Substitutions in an antibody against a bacterial proteic killer suppression protein

The surface this antibody Fv covers combines a helical stretch, a loop bearing arginine and histidines, and neighbouring strands of the target, a bacterial proteic killer suppression protein. Nothing here is measured: structures and binding outcomes alike are computed predictions.

Target sequence: MEVEFKNKKLQKCYEIHSKGVREFGDVVASKYILRINTIMAASNIDELNRMPVIRCHPLHGNREGQYAINLTGQMRLIFTLDGDKLQIAKIEEVSKHYDG

Starting design: VH: QVQLQQPGAELVMPGASVKLSCKASGYTFTDYSMHWVKQRPGEGLEWIGEIYTESGYTNDNQKFKGKATLTVDKSSSTAYMQLSSLTSEDSAVYYCARTPIYGEDNVAMDYWGQGTSVTVSS VL: DIQMTQSPSSLSASLGGKVTITCKASQDIGKFLAWYQHKPGKGPRLLIHYTSTLEPGIPSRFSGSGSGRDYSFSISNLEPVDIATYYCLQYLVGFTFGAGTKLELK

Folding the sequences together gives this model.
Amino acid sequence: MEVEFKNKKLQKCYEIHSKGVREFGDVVASKYILRINTIMAASNIDELNRMPVIRCHPLHGNREGQYAINLTGQMRLIFTLDGDKLQIAKIEEVSKHYDG
Amino acid sequence: QVQLQQPGAELVMPGASVKLSCKASGYTFTDYSMHWVKQRPGEGLEWIGEIYTESGYTNDNQKFKGKATLTVDKSSSTAYMQLSSLTSEDSAVYYCARTPIYGEDNVAMDYWGQGTSVTVSS
Amino acid sequence: DIQMTQSPSSLSASLGGKVTITCKASQDIGKFLAWYQHKPGKGPRLLIHYTSTLEPGIPSRFSGSGSGRDYSFSISNLEPVDIATYYCLQYLVGFTFGAGTKLELK
């Protein structure tokens, strides 16, 4: 899939590991890069959803239209799909899941 | 303590449908996905599918498309699997099992129900 | 789909002995492999996840190893409570169980 970023900060965190470490901490920064590389290597969203390890799934309610992939602990990578064939993953944020 | 409560047995007629239940307790229901697994007499385990308990999103084994439908009732912490157009091939034990939605490398099914034995009468 | 080939289909072993069960995947599964114990009338019990990580409360006489496509599970110092059927599960892409290995006493 093709990857786009919501903003330059998210893009620099992918391109430059030390910026990711300052923003997210070491473990989350490494997983952030790994998960984005996993998205890039996937052919489509269904391939991602069939990978149990990353827990890729659509969100609902106030986050409808968003997808989550696990990073570590309660931290997750949020992205949306774009393009005519939903072939573009737009990285939206790194967020903490709260038990709810 | 974690529990996944399943009815012990169901006797059903060929061509009918049955809705199997799995009632969860002792944990936050929406923090785990629910799986269903089939075992025919004298055979191994076969994964049917998984439902994300907050959203109702499902990942299904294509072999069971049109046979099994997964649903949840969050208010009662209960997962359901409906089996349709029953035949003798559907006579089996059906297990529910949970997997954490959050965290890394913890997606193995870590707790299982005792199973429901479905017998499709001839 | 990832296929799992589990060997042997059955084992006969003596108390206090050691047994080894293998699973071979049709492709590299990156150590995303679990081992289950299944006794009649009960739900399967998770013993090991991620190839070698024992679940809480599982005795250290159970072990797992492997990488790529090739994985092994061993029980040492066999006890009567170990009589069960054992399954591997791959969980890299979808969920695929091995065919199972029935462990019996000599």
């Amino acid at each position: 899939m093709e990857v786009e970023f919501k903003n330059k900060k998210l893009q620099k965190c992918y391109e430059i590991h030390s910026k990711g470490v300052r923003e997210f901490g070491d473990v989350v920064a490494s997983k952030y890069i790994l998960r984005i590389n996993t998205i890039m290597a996937a052919s489509n969203i269904d391939e991602l959803n069939r990978m149990p390890v990353i827990r890729c799934h659509p969100l609902h309610g106030n986050r409808e239209g968003q997808y989550a992939i696990n990073l570590t602990g309660q931290m997750r990578l949020i992205f949306t799909l774009d393009g005519d064939k939903l072939q573009i993953a737009k990285i939206e944020e790194v967020s903490k899941h709260y038990d709810g | 303590q974690v529990q996944l409560q399943q009815p012990g047995a169901e006797l059903v007629m060929p061509g009918a449908s049955v809705k199997l239940s799995c009632k969860a307790s002792g944990y936050t229901f929406t923090d785990y996905s629910m799986h269903w697994v089939k075992q025919r007499p004298g055979e191994g385990l076969e994964w049917i599918g998984e439902i994300y308990t907050e959203s109702g999103y499902t990942n299904d084994n294509q072999k069971f498309k049109g046979k099994a439908t997964l649903t949840v009732d969050k208010s009662s912490s209960t997962a359901y699997m409906q089996l349709s157009s029953l035949t003798s091939e559907d006579s089996a034990v059906y297990y529910c099992a949970r997997t954490p939605i959050y965290g890394e490398d913890n997606v193995a099914m870590d707790y299982w129900g005792q199973g429901t034995s479905v017998t499709v009468s001839s | 789909d990832i296929q799992m080939t589990q060997s042997p289909s059955s084992l006969s072993a003596s108390l206090g002995g050691k047994v080894t069960i293998t699973c071979k995947a049709s492709q590299d599964i990156g150590k995303f492999l679990a081992w289950y114990q299944h006794k009649p009338g009960k739900g399967p019990r998770l013993l090991i996840h991620y190839t070698s990580t024992l679940e809480p409360g599982i005795p250290s006489r159970f072990s797992g190893s492997g990488s790529g496509r090739d994985y092994s599970f061993s029980i040492s110092n066999l006890e009567p409570v170990d009589i069960a059927t054992y399954y591997c599960l791959q969980y890299l892409v979808g969920f695929t169980f091995g065919a199972g290995t029935k462990l019996e006493l000599k």

Binder residues are marked VH or VL and numbered sequentially along each chain; unmarked residues belong to the target. Each step is compared with the incumbent, the best design so far.

Step 1. VH Tyr57 in CDR-H2 hydrogen-bonds to Asn49 and rests against it and Pro58; VL Leu92 in CDR-L3 grazes Arg50, Met51 and Pro52. Are VH Tyr57 to Phe and VL Leu92 to Gly together a gain, a loss or a wash?

Prediction: A gain, and both are kept. VH Phe57 gives up the hydrogen bond but adds packing against His57, while VL Gly92 stays marginal. VH Asp31 also gains a hydrogen bond to His97. The ring may matter more than its hydroxyl, though neither substitution is isolated.

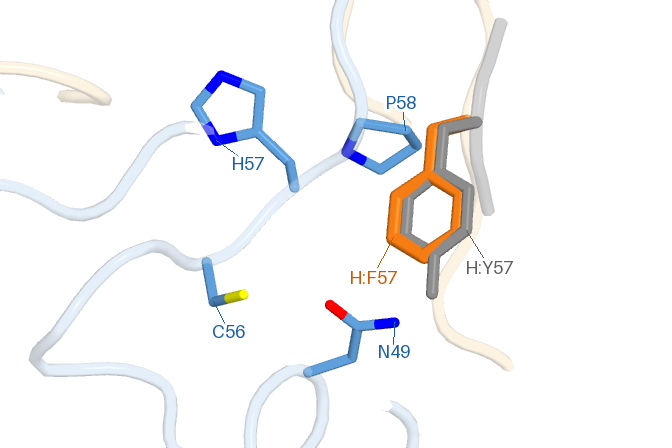
VH Tyr57 to Phe beside Asn49, His57 and Pro58, with the old side chain gray, the new one orange and target residues blue. Dashes in these pictures mark polar contacts in a single prediction; only those that persist from model to model count as bonds in the text.

Step 2. VH Tyr52 in CDR-H2 hydrogen-bonds to Arg55 and packs against it and His57; the backbone of VH Ile101 in CDR-H3 bonds to Asn70. In which direction do VH Tyr52 to Gln and VH Ile101 to Asn push binding?

Prediction: Steeply downward. No reliable pose emerges, so the cause is uncertain, although trading an aromatic ring for a flexible amide could weaken packing.

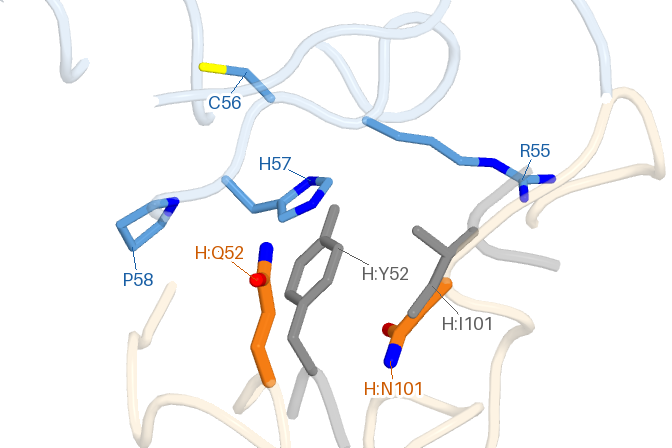
VH Tyr52 to Gln and VH Ile101 to Asn, with Arg55, His57 and Pro58.

Step 3. VH Phe57 lies against Asn49, His57 and Pro58, and VH Tyr102 in CDR-H3 against Arg76 and His97. Should VH Phe57 to Leu with VH Tyr102 to Trp be considered a gain-of-binding variant?

Prediction: No, it loses heavily and cannot be placed with confidence. Leucine lacks a flat face and tryptophan needs more room; either might be responsible.

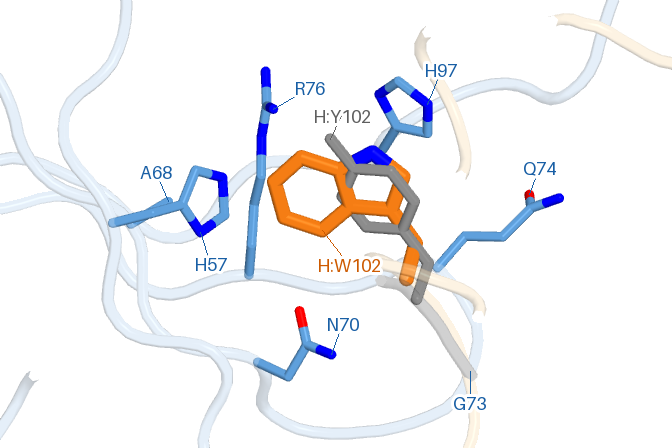
VH Tyr102 to Trp near Asn70, Arg76 and His97.

Step 4. VH Ser33 in CDR-H1 hydrogen-bonds to Arg55, VH Asn59 bonds to the Asn49 backbone, and VH Tyr102 meets Arg76 and His97. True or false: VH Ser33 to Asn, VH Asn59 to Asp and VH Tyr102 to Phe would cost binding.

Prediction: True, much is lost, and the pose is uncertain. One possibility is that aspartate cannot donate a hydrogen bond to the target's backbone as asparagine can.

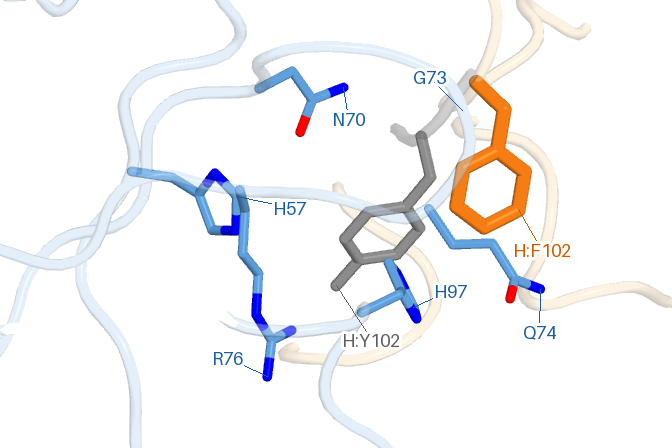
VH Tyr102 to Phe with His57, Arg76 and His97.

Step 5. VH Glu54 packs against His60 and bonds to it through the backbone; VH Asp105 only brushes Val53. A quick check on VH Glu54 to Trp with VH Asp105 to Gly: gain, loss or wash?

Prediction: A large loss. VH Trp54 finds no stable contact, and VH Gly105 remains peripheral. Losing the His60 contact or loosening CDR-H3 could explain it.

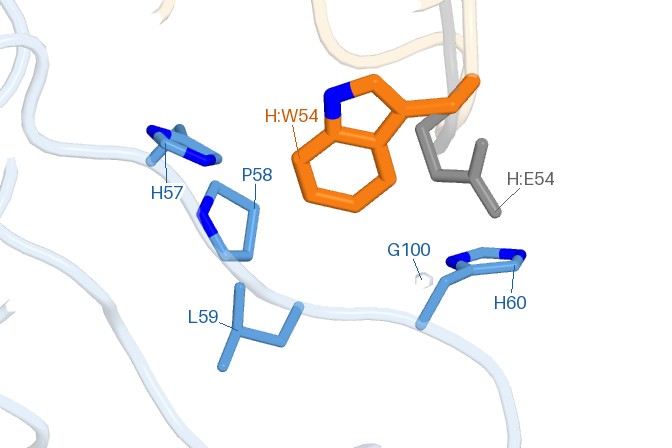
VH Glu54 to Trp near Pro58, Leu59 and His60.

Step 6. VH Ser33 bonds to Arg55. In CDR-L3, VL Val93 skims Arg50 and Pro52, and VL Phe95 rests on Pro52. Which way do VH Ser33 to Thr, VL Val93 to Tyr and VL Phe95 to Tyr move binding?

Prediction: Upward, and all three join the incumbent. VH Thr33 preserves the Arg55 bond, VL Tyr93 reaches across Glu47, Arg50 and Met51, and VL Tyr95 adds an Arg55 hydrogen bond while staying on Pro52. Broader coverage and another partner for the arginine plausibly contribute.

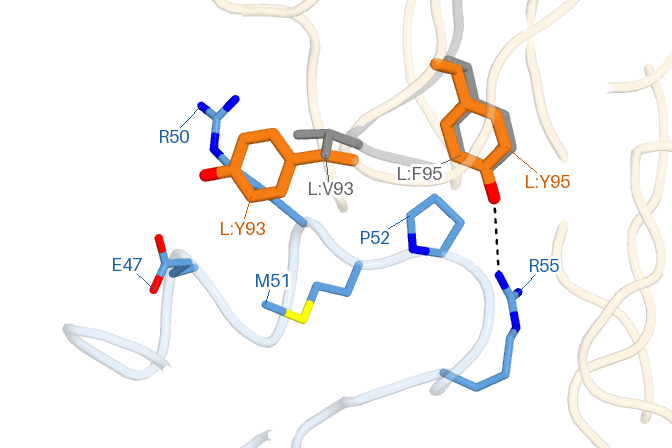
VL Val93 to Tyr and VL Phe95 to Tyr with Glu47, Arg50, Met51, Pro52 and Arg55.

Step 7. VH Tyr52 now packs against His57 and VH Ser55 against His60, while the VH Pro100 backbone bonds to Arg55. Do VH Tyr52 to Arg, VH Ser55 to Asp and VH Pro100 to Gln make a gain-of-binding variant?

Prediction: No, binding falls sharply. Each position keeps its contact, and VH Arg52 adds a bond to His57. However, Arg55 loses its hydrogen bond with VH Thr33 and its salt bridge with VH Glu50, and VH Glu54 leaves His60. A positive charge near Arg55 may unsettle this network.

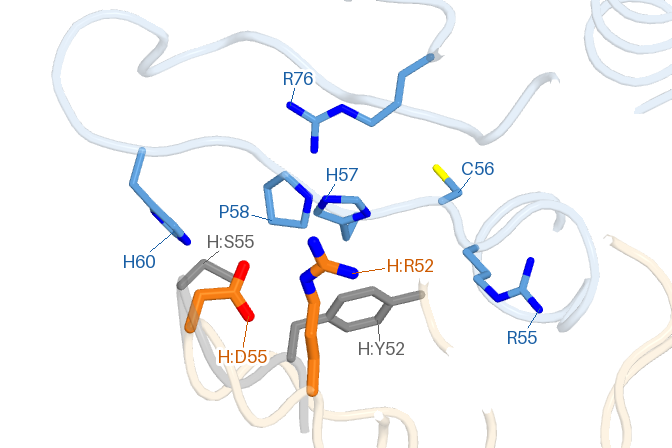
VH Tyr52 to Arg and VH Ser55 to Asp with Arg55, His57 and His60.

Step 8. VH Ser55 touches His60, VH Phe57 covers Asn49, His57 and Pro58, and VL Phe32 in CDR-L1 sits on Val53. True or false: VH Ser55 to Arg, VH Phe57 to Tyr and VL Phe32 to Tyr would cost binding.

Prediction: True, and by a wide margin. VH Arg55 bonds to His60, VH Tyr57 regains the Asn49 bond, and VL Tyr32 stays on Val53. These contacts do not account for the loss.

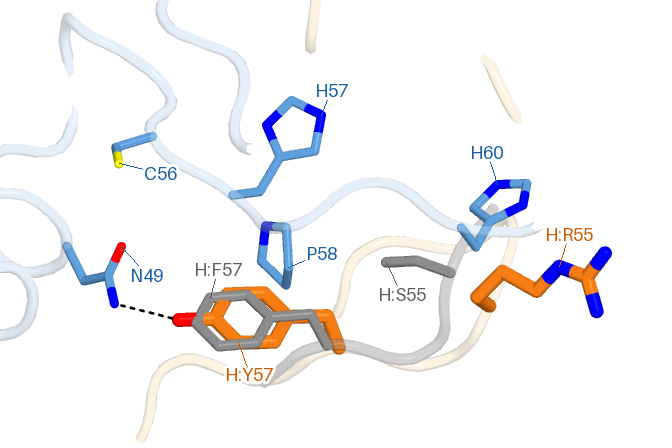
VH Phe57 to Tyr and VH Ser55 to Arg with Asn49, His57, Pro58 and His60.

Step 9. VH Tyr52 meets His57, VH Gly103 bonds backbone to backbone with Gly73, and VL Tyr93 spans Glu47, Arg50 and Met51. Are VH Tyr52 to Trp, VH Gly103 to Ser and VL Tyr93 to Val a gain, a loss or a wash?

Prediction: A loss. VH Trp52 packs against Arg55 and His57 and bonds to the latter, but VH Ser103 loses the Gly73 bond and VL Val93 hardly reaches the target. Those losses may outweigh the larger ring's contacts.

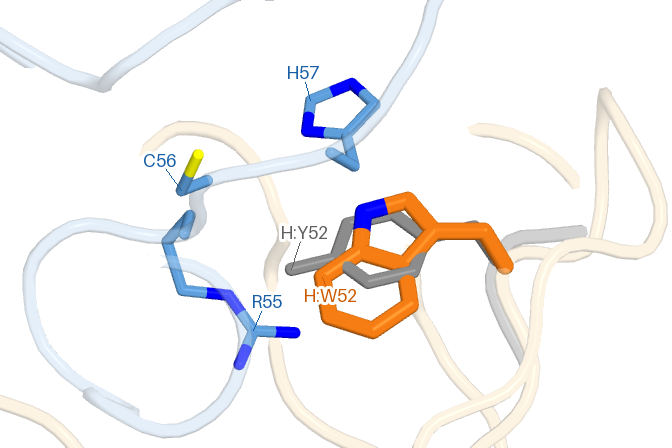
VH Tyr52 to Trp beside Arg55, Cys56 and His57.

Step 10. VH Glu54 lies against His60, and the VH Ile101 backbone bonds to Asn70. In which direction do VH Glu54 to Thr and VH Ile101 to Tyr push binding?

Prediction: Downward. VH Thr54 trades packing for a backbone bond to His60, and VH Tyr101 retains the Asn70 bond. Arg55 gains packing from VH Thr33 but loses its bond to VL Tyr95, possibly a poor exchange.

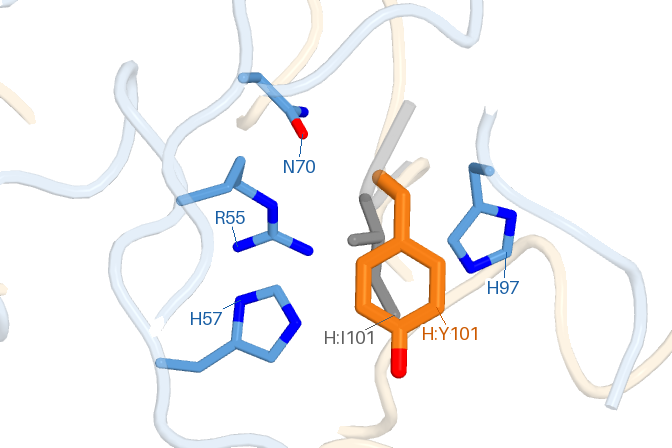
VH Ile101 to Tyr with Arg55, His57, Asn70 and His97.

Step 11. In CDR-H1, VH Thr30 has no lasting contact, and VH Asp31 sits near the similarly charged Asp99. Should VH Thr30 to Tyr with VH Asp31 to Gln count as a gain-of-binding variant?

Prediction: No, binding is essentially neutral, and the incumbent stands. Both new residues merely graze Asp99, suggesting that repulsion at this edge matters little.

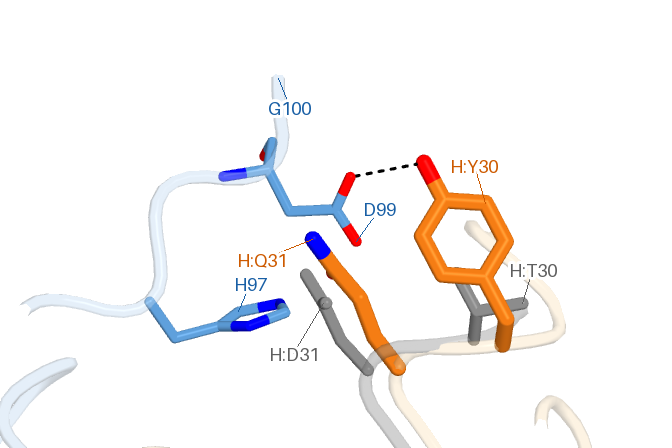
VH Asp31 to Gln and VH Thr30 to Tyr near His97 and Asp99.

Step 12. VH Tyr52 rests on His57, and VL Tyr93 on Glu47, Arg50 and Met51. True or false: VH Tyr52 to Val with VL Tyr93 to Glu would cost binding.

Prediction: True, the loss is large, with no trustworthy pose to inspect. Both rings disappear, and the new glutamate might repel Glu47.

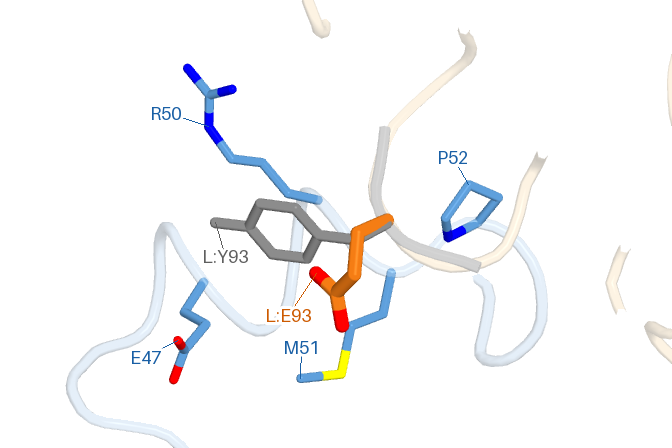
VL Tyr93 to Glu, laid onto the earlier design's pose, with Glu47, Arg50, Met51 and Pro52.

Step 13. VH Gly103 bonds to the Gly73 backbone; VL Tyr95 covers Pro52 and bonds to Arg55. What of VH Gly103 to Ala with VL Tyr95 to Ser: gain, loss or wash?

Prediction: A large loss. VH Ala103 forfeits the backbone bond, VL Ser95 scarcely touches Pro52 and misses Arg55, and VH Tyr102 loses a hydrogen bond to His97. Since serine at VH position 103 also loses the Gly73 bond, that close approach may require glycine.

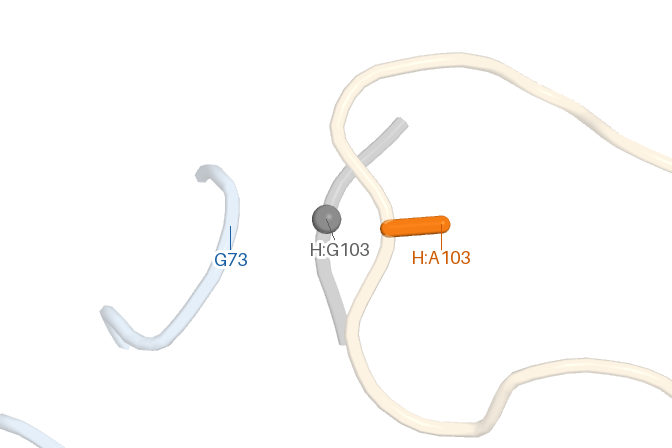
VH Gly103 to Ala beside Gly73.

Step 14. VH Tyr52 contacts His57, and VL Tyr91 in CDR-L3 packs against Pro52 and Val53. Where do VH Tyr52 to Gln and VL Tyr91 to Val send binding?

Prediction: Far downward. VH Gln52 stays on His57 and bonds to the Cys56 backbone, but VL Val91 only brushes Pro52. Arg55 exchanges VH Thr33 and VH Glu50 for backbone bonds from VH Ile101 and VH Asn106. VH Val107 gains Pro52, while VH Gly103 releases Gly73. The smaller side chains apparently let the interface shift unfavorably.

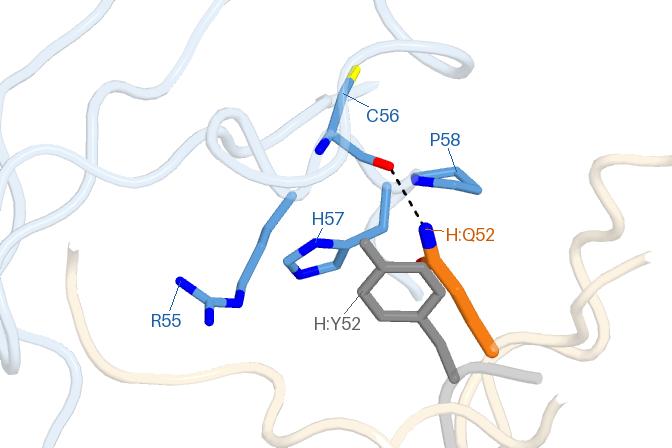
VH Tyr52 to Gln with Arg55, Cys56, His57 and Pro58.

Step 15. VH Tyr52 lies on His57, while VL Tyr95 engages Pro52 and Arg55. Is VH Tyr52 to Val with VL Tyr95 to Phe a gain-of-binding variant?

Prediction: No, it loses a great deal. Both positions still pack, but Arg55 loses its bonds to VL position 95, VH Thr33 and VH Glu50, and VH Ile101 releases Asn70. Phenylalanine at VL position 95 coexists with those VH bonds in the starting design, so suspicion falls on the missing VH ring.

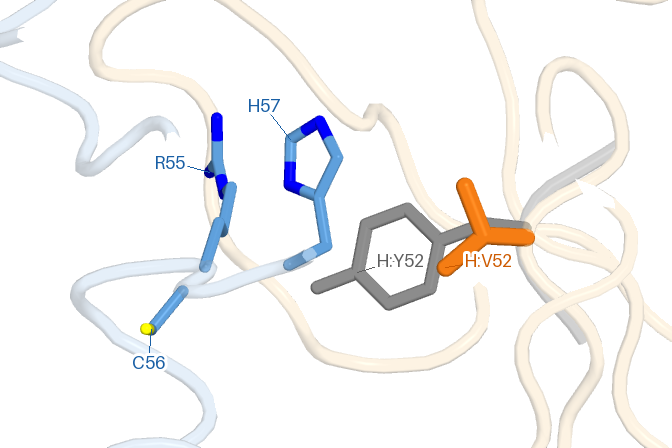
VH Tyr52 to Val near Arg55, Cys56 and His57.

Step 16. VH Asp31 is near Asp99, VH Tyr102 packs against and bonds to His97, and VL Gly94 bonds backbone to backbone with Arg50. True or false: VH Asp31 to Gly, VH Tyr102 to Phe and VL Gly94 to Asn would cost binding.

Prediction: False; binding is about unchanged, and the incumbent stays. VH Gly31 makes no stable contact, and VH Phe102 packs against Arg76 and His97 without the hydrogen bond. VL Asn94 keeps the backbone bond and adds packing and another bond to Arg50. Gains and losses may cancel, and VH Phe102 alone seems unlikely to explain step 4.

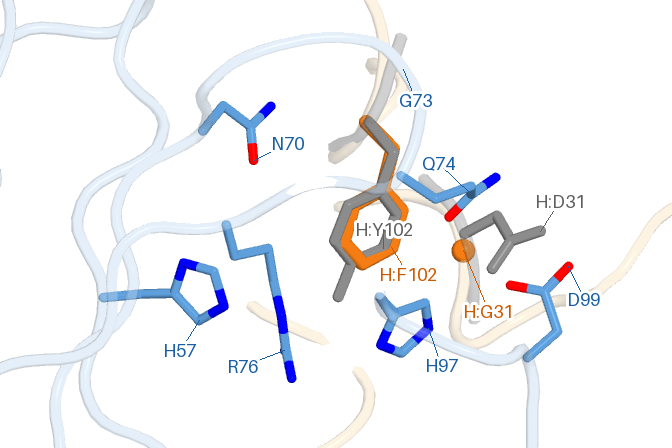
VH Tyr102 to Phe and VH Asp31 to Gly with Arg76, His97 and Asp99.

Step 17. VH Asn106 in CDR-H3 grazes Val53, and VL Gly94 holds the Arg50 backbone. Are VH Asn106 to Pro and VL Gly94 to Leu a gain, a loss or a wash?

Prediction: A gain, and both are adopted. VH Pro106 packs against Val53, which VL Tyr91 relinquishes, and VL Leu94 packs against Arg50 while preserving the backbone bond. Added nonpolar contact, and perhaps a stiffer CDR-H3, could explain it.

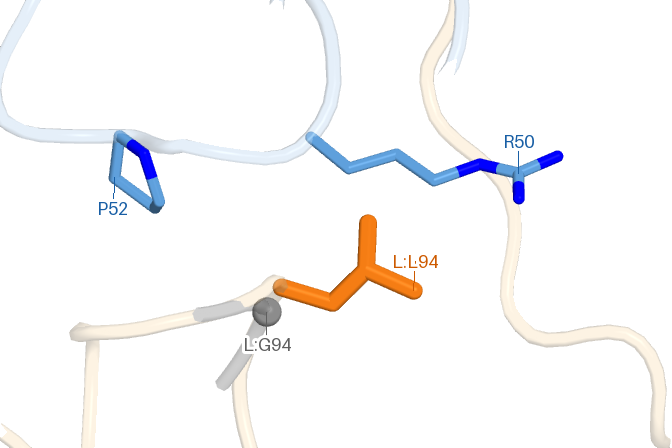
VL Gly94 to Leu beside Arg50 and Pro52.

The overall best design combines steps 1, 6 and 17, carrying VH Thr33, Phe57 and Pro106 with VL Gly92, Tyr93, Leu94 and Tyr95. It is predicted to bind far better than the start, with a confidently modelled interface.

Final design: VH: QVQLQQPGAELVMPGASVKLSCKASGYTFTDYTMHWVKQRPGEGLEWIGEIYTESGFTNDNQKFKGKATLTVDKSSSTAYMQLSSLTSEDSAVYYCARTPIYGEDPVAMDYWGQGTSVTVSS VL: DIQMTQSPSSLSASLGGKVTITCKASQDIGKFLAWYQHKPGKGPRLLIHYTSTLEPGIPSRFSGSGSGRDYSFSISNLEPVDIATYYCLQYGYLYTFGAGTKLELK

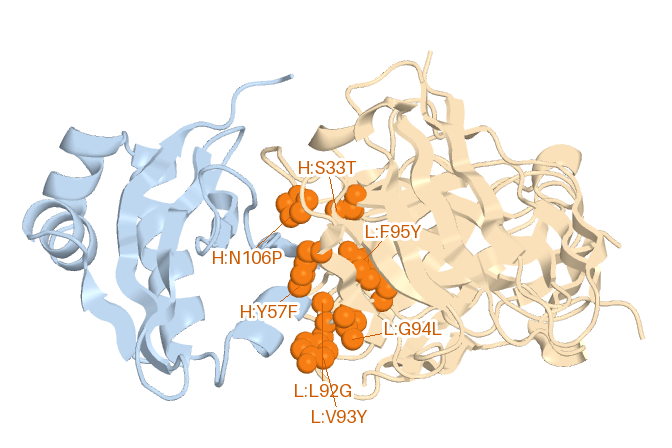
The whole final complex, with the target pale blue, the binder pale orange and side chains that differ from the start as orange spheres.

What does this target want? The predictions favor surrounding Arg55 with an acid at VH Glu50 and hydroxyls at VH Thr33 and VL Tyr95. They favor aromatic rings at VH Tyr52 against His57, VH Phe57 against Asn49 and Pro58, and VH Tyr102 against His97, where phenylalanine also appears tolerable. Arg50, Pro52 and Val53 suit aromatic or nonpolar cover from VL Phe32, Tyr91, Tyr93, Leu94 and Tyr95 and from VH Pro106. Hydrogen bonds involving backbone link VH Asn59 to Asn49, VH Ile101 to Asn70, VH Gly103 to Gly73 and VL Leu94 to Arg50, while VH positions 30 and 31 look permissive.

The predictions disfavor replacing VH Tyr52, shrinking the CDR-L3 rings, giving VH Gly103 a side chain, or adding arginine to CDR-H2, although each appears only alongside other substitutions. Above all, they favor added packing that leaves the bonds around Arg55 intact.